# Designing an antibody Fv against a DUF2249 protein

The target is a DUF2249 domain-containing protein from Deinococci: MGSRFLDNRGLEPPDPMIRTLEALEGMAPGEVLVIHNDRVPVYLLPQLADAGAEYQVEELPDGSARVRITKGA

The starting Fv, numbered sequentially along each chain: VH: EVQLLESGGGVVQPGGSLRLSCAASGFDIEYHAMNWVRQAPGRGLEWVSAITSDGKKIYYADSVKGRFTISRDNSKNTLYLQMNSLRAEDTAVYYCAKLFTRARDDWDENDDDYWGQGTLVTVSS VL: DIVMTQSPLSLPVTPGEPASISCRSSQSLVENEDVNELDWYLQKPGQSPQLLIYLASNRFSGVPDRFSGSGSGTDFTLKISRVEAEDVGVYYCMQTKSTTYTFGQGTRLEIK

Predicted structure:
Amino acid sequence: MGSRFLDNRGLEPPDPMIRTLEALEGMAPGEVLVIHNDRVPVYLLPQLADAGAEYQVEELPDGSARVRITKGA
Amino acid sequence: EVQLLESGGGVVQPGGSLRLSCAASGFDIEYHAMNWVRQAPGRGLEWVSAITSDGKKIYYADSVKGRFTISRDNSKNTLYLQMNSLRAEDTAVYYCAKLFTRARDDWDENDDDYWGQGTLVTVSS
Amino acid sequence: DIVMTQSPLSLPVTPGEPASISCRSSQSLVENEDVNELDWYLQKPGQSPQLLIYLASNRFSGVPDRFSGSGSGTDFTLKISRVEAEDVGVYYCMQTKSTTYTFGQGTRLEIK
């Protein structure tokens, strides 16, 4: 039931994307990963779509972003 | 040098309106979420509102919802706060702020915490 | 809104002695097991607030190492190991867990 969480803040590219994609690879369909990145991860989002994942992006008052990612089938 | 400079404060009667401006220099606000924080005289800090970099998400404290409108004009590098239906409890110094993100060692050195000097709004009859 | 409660509200301290400030939240500030969405600010007399500690325990750039933060969940502490005259001001905790940030009411630190 719980979701996995990755805090990618403070990491240099491409590490946030690599960590996120590696975490998703280990997940079952329908499981949720929440990431917290320094900014909206504009280059990651197409990769998620190509992998069949659904995602919701929330930019926060400090300029960071949370992305809720649901592993696709 | 980064600077945030608030203006537009003054004295207004209850029910009145004011528009605050915050002119930024030394960085481009278009890449950052921006915030208003206020402090009533002799009192603590109260977060008021934020607007995301693209302007599509806006957040308000419950105490100001429906009365205040945050906006930005990235071409003028300026943040605004339209304050309507002002009340005595809105009396405060209003700070413009760009808050720190955790990514201090990120490529972009604009990750620092920036605050203006504040502008005083007094609501009294 | 998440309510942040600080204690004490007034803290007179002899120079060279330690100080400790408590902050409690009405809801857990944990984003994951080890990440707590709480920052500490100092407002020196006549100045705008400045960041001291972010995410409960990380010192911001240029902040002396006599400042430290700890805690998790709903209970957080800021410690100053040896108070100096330049440390006078009002200390605030602020939660960043929700999208509507809230401050504690502040702790005024004074030299006695």

All structures and effects on binding described here are computed predictions, not laboratory measurements.

## Round 1

Q: What happens with light E31N/E37Q, which turns two CDR-L1 acids into amides?

A: The modelled interface deteriorates, so the starting design remains the parent sequence. Light E31 forms salt bridges with target R9 and R66 and lies against F5 and H36, while light E37 also pairs with target R9. The variant cannot be placed reliably, perhaps because the amides give up charge pairing and offer little in return.

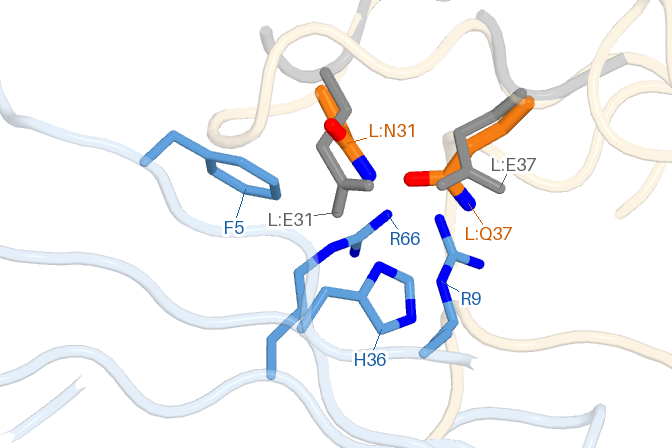
Light E31N/E37Q overlaid on the parent pose near target F5, R9, H36 and R66, with old side chains gray, new ones orange and target residues blue. These views use one predicted model apiece and draw its polar contacts as dashes; the discussion ignores those that don't recur across predictions.

## Round 2

Q: How does heavy T101N/R102L fare together with light E31F/T99S?

A: It scores far above the start and becomes the parent sequence. Light F31 spreads over target F5, L6, D7, V34, I35 and H36, a largely nonpolar strand surface that plausibly suits an aromatic ring. Light E37 gains a hydrogen bond to target H36 and takes over the salt bridge to R66.

In CDR-H3, heavy T101 simply rests on target D62 and G63, whereas N101 hydrogen-bonds to the backbone of target D38 and D62. Heavy R102L gives up a salt bridge to target D7, but removes a positive charge beside R9 and fits against R9 and G10. Light 99 stays marginal. No single swap can take the credit.

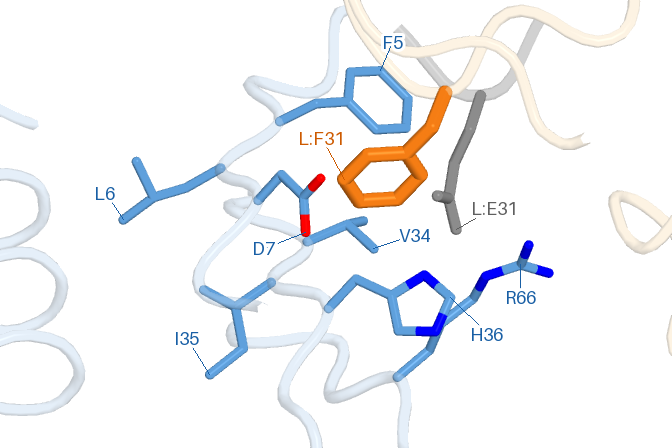
Light E31F beside target F5, L6, D7, V34, I35, H36 and R66.

## Round 3

Q: What comes of heavy N35M/A103N/R104L with light S99W?

A: The modelled interface deteriorates sharply, and the swaps are dropped. Methionine cannot reproduce the hydrogen bond from heavy N35 to the target P61 backbone. Larger residues may also crowd heavy 103, against target D38 and R39, and light 99, near target P61. Heavy R104 has no stable contact to lose. With the variant's placement uncertain, these reasons are tentative.

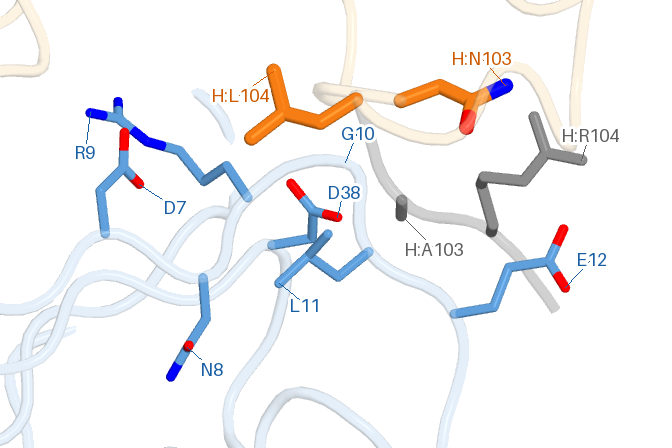
Heavy A103N/R104L overlaid on the parent pose near target R9, G10, E12 and D38.

## Round 4

Q: What is the effect of heavy T52Y/L99W with light F31Y?

A: The variant scores far below the parent sequence and finds no dependable binding position. In the parent, heavy T52 touches target E59, heavy L99 touches target D62, and light F31 covers the target strands. All three side chains grow, so crowding is a reasonable guess.

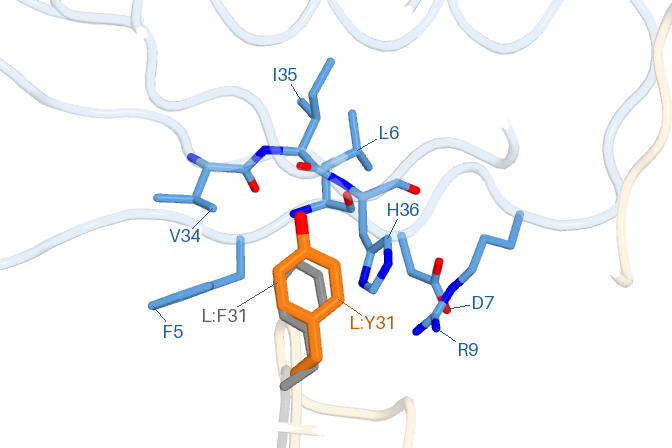
Light F31Y superimposed on the parent pose beside target F5, V34 and H36.

## Round 5

Q: Where does heavy Y59E with light Y101H land?

A: Far below the parent sequence, with no trustworthy pose. The original tyrosines, in CDR-H2 and CDR-L3, both lean on target P61. The heavy one hydrogen-bonds to the backbone of target E59, the light one to that of target D62. The replacements probably cover the proline less well, and glutamate brings negative charge to an acidic stretch.

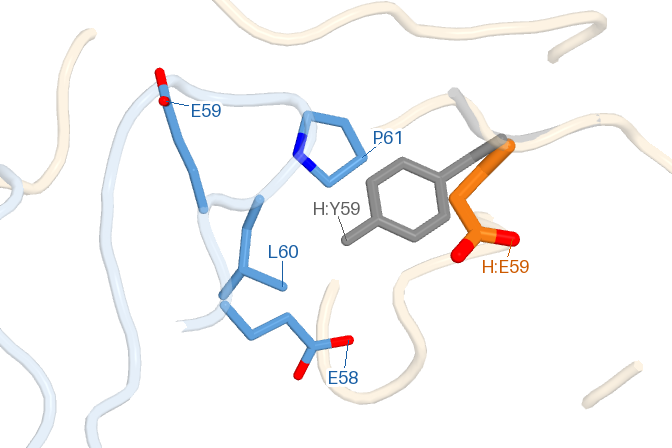
Heavy Y59E overlaid on the parent pose along target E58 to P61.

## Round 6

Q: How does the design respond to heavy N101G with light N32P?

A: The modelled interface deteriorates greatly, and the new contacts are uncertain. Glycine removes the amide with which heavy N101 reaches the backbone of target D38 and D62. Light N32 sits against target F5, and a proline at this position may distort CDR-L1.

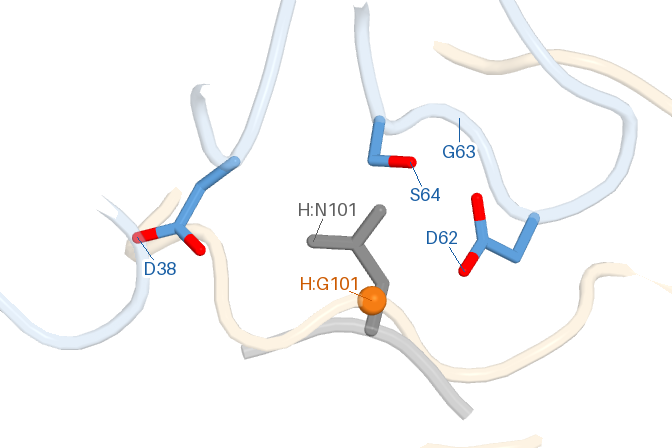
Heavy N101G with target D38, D62, G63 and S64.

## Round 7

Q: What do the charged swaps heavy A33R/N101D do?

A: They score far below the parent sequence, leaving no clear pose. Heavy A33, in CDR-H1, lies against target P61, where arginine may not fit. Aspartate at heavy 101 keeps asparagine's shape but loses its hydrogen-bond donor, and is probably repelled by target D38 and D62.

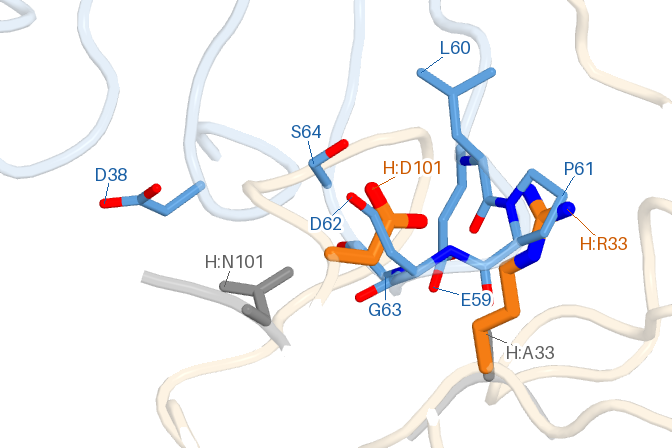
Heavy A33R/N101D overlaid on the parent pose near target D38, P61 and D62.

## Round 8

Q: What follows from heavy W107D/N110Y in CDR-H3?

A: The modelled interface improves, and both swaps join the parent sequence. Neither position touches the target consistently before or after, so the contacts do not explain the gain.

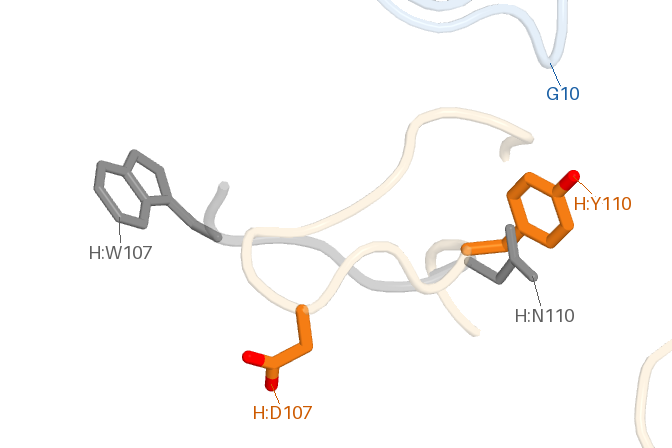
Heavy W107D/N110Y shown with target G10.

## Round 9

Q: How does heavy A50I/L102D with light L55Q compare?

A: It scores far below the new parent sequence and cannot be positioned with confidence. Heavy L102 and light L55 both rest on target R9. Aspartate could in principle pair with that arginine, but nonpolar contact may matter more here. Isoleucine may also be too bulky where heavy A50 meets target P61.

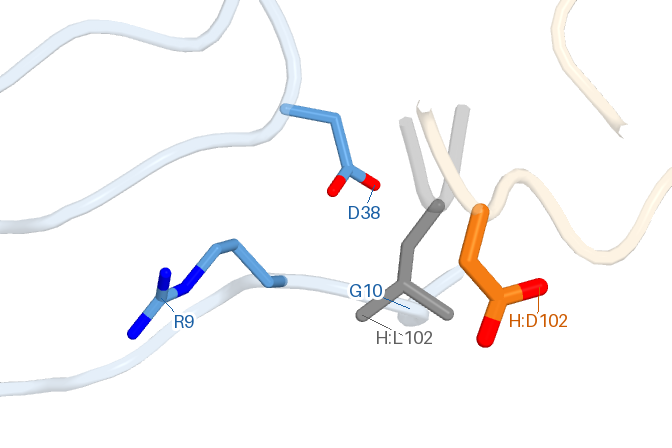
Heavy L102D superimposed on the parent pose near target R9, G10 and D38.

## Round 10

Q: What does heavy K57M/Y59D/R104Y bring?

A: A large deterioration of the modelled interface, with no settled pose. Heavy K57 only grazes target E59, as heavy R104 does target G10 and E12. Suspicion therefore falls on heavy Y59D, which trades the ring against target P61 and its hydrogen bond for a short acid, though the swap is not tested alone.

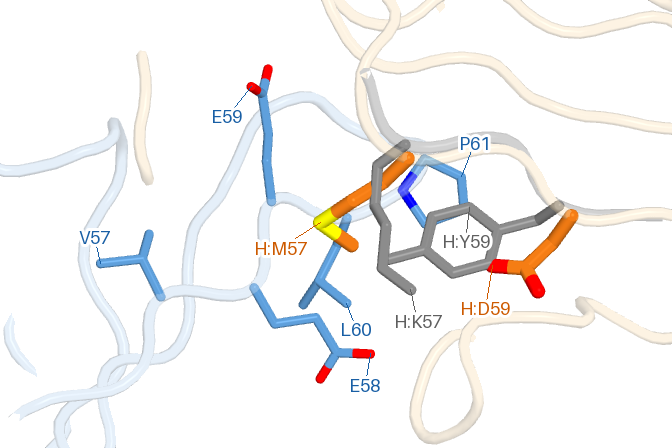
Heavy K57M/Y59D overlaid on the parent pose along target V57 to P61.

## Round 11

Q: What happens with heavy Y31L/L99D and light T96S?

A: The variant scores far below the parent sequence. Heavy L99 contacts target D62, but D99 lies against G63 instead, possibly because the acids repel. Heavy Y31 and light T96 lose their faint contacts with target R39 and R66, respectively.

Elsewhere, heavy A33 leaves target P61, heavy L102 leaves target R9, and heavy N101 loses its bond to the target D62 backbone. New contacts, including a salt bridge from heavy K57 to target E58, apparently do not compensate.

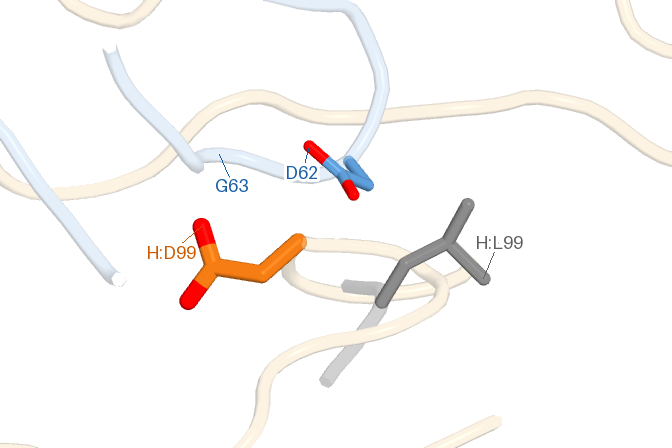
Heavy L99D near target D62 and G63, with the old binder laid onto the new pose.

## Round 12

Q: How does heavy T52R/Y59R/R104N/Y110H fare?

A: The modelled interface deteriorates severely, and no reliable pose emerges. Arginines might seem to suit target E59, which heavy T52 and Y59 both contact. However, they are long and flexible, and probably cannot reproduce the fit of the threonine or of the ring against target P61. Heavy 104 and 110 have little contact to lose.

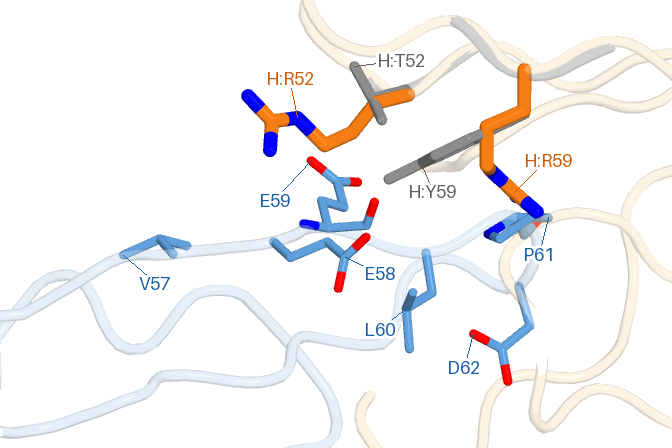
Heavy T52R/Y59R overlaid on the parent pose along target V57 to D62.

## Round 13

Q: What is the result of heavy H32W/L102A?

A: It scores far below the parent sequence. In CDR-H1, heavy W32 settles against target R39, which histidine only brushes, and heavy N101 adds contact with target D62. But heavy A102 scarcely reaches target R9. Losing leucine's packing there is a plausible cause, although the tryptophan may carry its own cost.

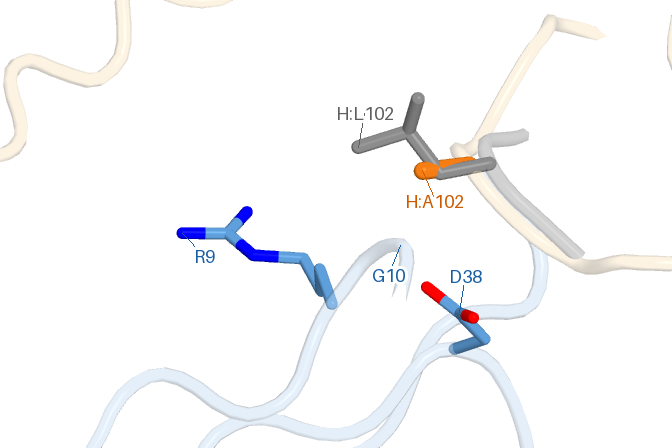
Heavy L102A with target R9, G10 and D38.

## Round 14

Q: What comes of heavy S53D/Y59M/F100N?

A: The modelled interface deteriorates steeply, leaving the pose in doubt. Heavy S53 hydrogen-bonds to target E59, so aspartate would set acid against acid. Methionine at heavy 59 is nonpolar but lacks tyrosine's ring and hydroxyl. Heavy F100 only skims target D62, so any effect there may be indirect.

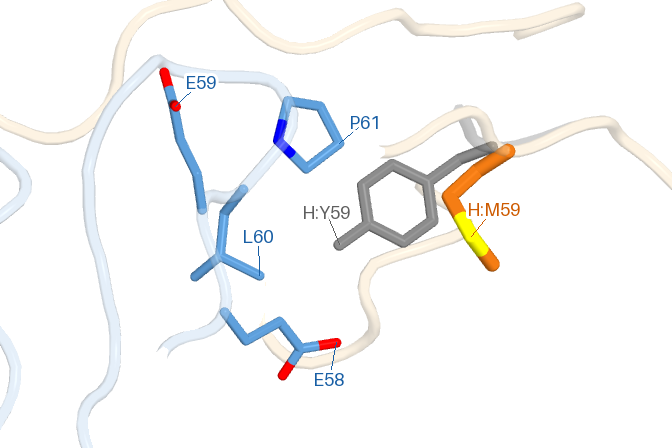
Heavy Y59M superimposed on the parent pose along target E58 to P61.

## Round 15

Q: Where does heavy R104S with light E33P/K97L land?

A: Above the parent sequence, which it replaces. Heavy S104 rests on target E12, which arginine hardly touches, and light P33 meets target F5, whereas glutamate has no lasting contact. Light L97 keeps the hydrogen bond to target R66, which comes from the binder's backbone and needs no lysine.

Heavy L102 gains a backbone-to-backbone bond with target G10, and heavy N101 adds packing against target D38 and S64. Meanwhile, light F31 loses target D7, and light E37 loses target H36 and R66. A closer fit of CDR-H3 may outweigh those losses, but no swap is isolated.

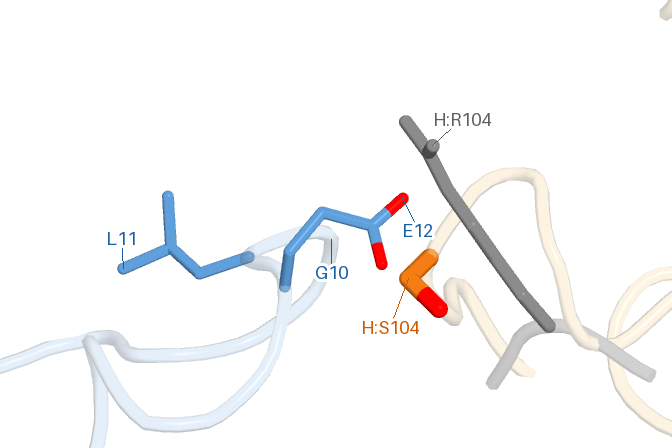
Heavy R104S beside target G10, L11 and E12.

## Round 16

Q: What do heavy T52S/A103S and light N32S/Y101F do?

A: They score about level with the parent sequence and are not kept. Heavy S52 still touches target E59, and light S32 keeps target F5 but not D7. Heavy S103 adds hydrogen bonds to target D38 and R39. Light F101 stays on target P61 but, lacking a hydroxyl, loses the bond to the D62 backbone. Gains and losses, here and nearby, seem to cancel.

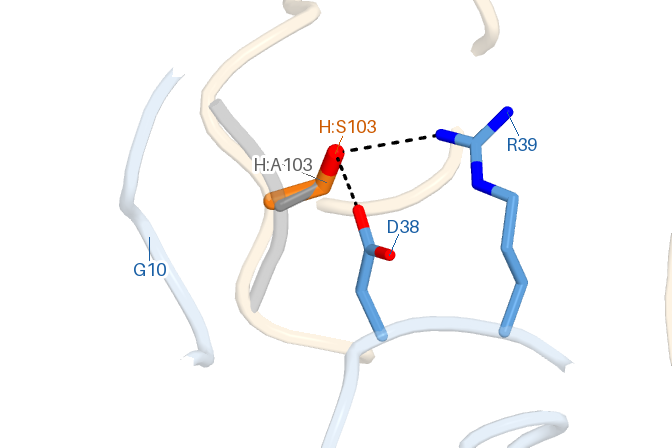
Heavy A103S with target G10, D38 and R39.

## Round 17

Q: How does light F31T/L55R/S99G compare?

A: The modelled interface deteriorates, and the parent sequence stands. Light F31 lies against target V34 and R66 in this parent, while the smaller threonine touches F5 instead. In CDR-L2, light R55 gains a salt bridge to target D7 but replaces packing on R9 with a like charge beside it. Either change could be responsible. Light 99 remains peripheral.

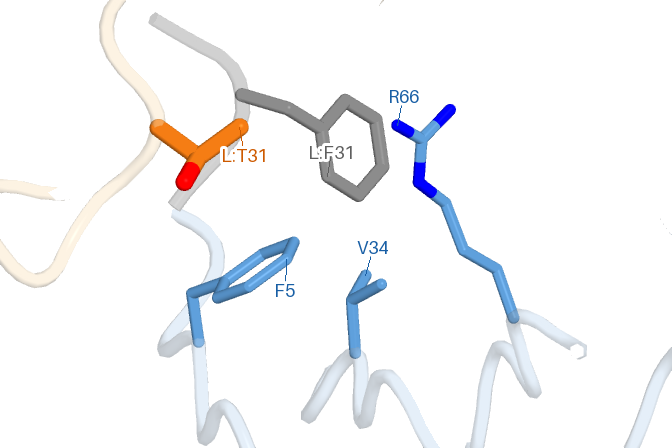
Light F31T with target F5, V34 and R66.

## What this target wants

The best design comes from round 15 and scores far above the start, with a confidently predicted interface. It carries heavy T101N/R102L/R104S/W107D/N110Y and light E31F/E33P/K97L/T99S.

Its sequence: VH: EVQLLESGGGVVQPGGSLRLSCAASGFDIEYHAMNWVRQAPGRGLEWVSAITSDGKKIYYADSVKGRFTISRDNSKNTLYLQMNSLRAEDTAVYYCAKLFNLASDDDDEYDDDYWGQGTLVTVSS VL: DIVMTQSPLSLPVTPGEPASISCRSSQSLVFNPDVNELDWYLQKPGQSPQLLIYLASNRFSGVPDRFSGSGSGTDFTLKISRVEAEDVGVYYCMQTLSSTYTFGQGTRLEIK

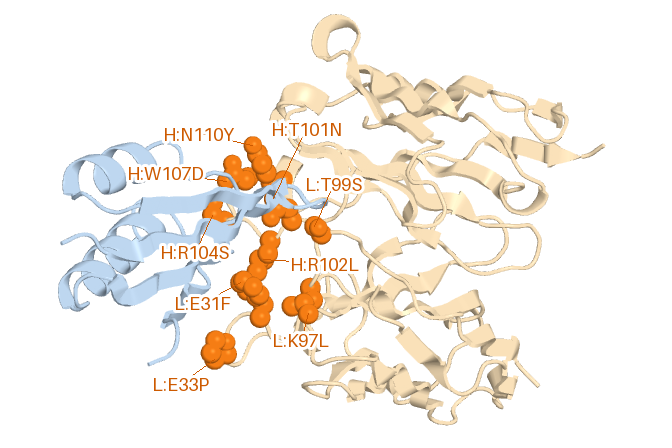
The final complex, with the target pale blue, the binder pale orange and side chains changed from the start as orange spheres.

Because every round combines swaps, preferences at single positions are inferences. The predictions favor a snug pocket around target P61: small heavy A33 and A50, aromatic heavy W47 and Y59, hydrogen-bonding heavy N35, and tyrosine or perhaps phenylalanine at light 101. Beside it, target E59 suits small hydroxyl residues at heavy 52 and 53.

In CDR-H3, they favor leucine at heavy 99 against target D62, a neutral hydrogen-bond donor at heavy 101, and leucine at heavy 102, which shares target R9 with light L55. Heavy D107 and Y110 engage target R39 in the final model. The target strands around F5 and V34 suit nonpolar light F31 and P33, while light E37 supplies a salt bridge to target R9.

The predictions disfavor extra bulk around target P61, new acids facing target D38, E59 or D62, arginine beside target R9, and loss of the heavy Y59 ring.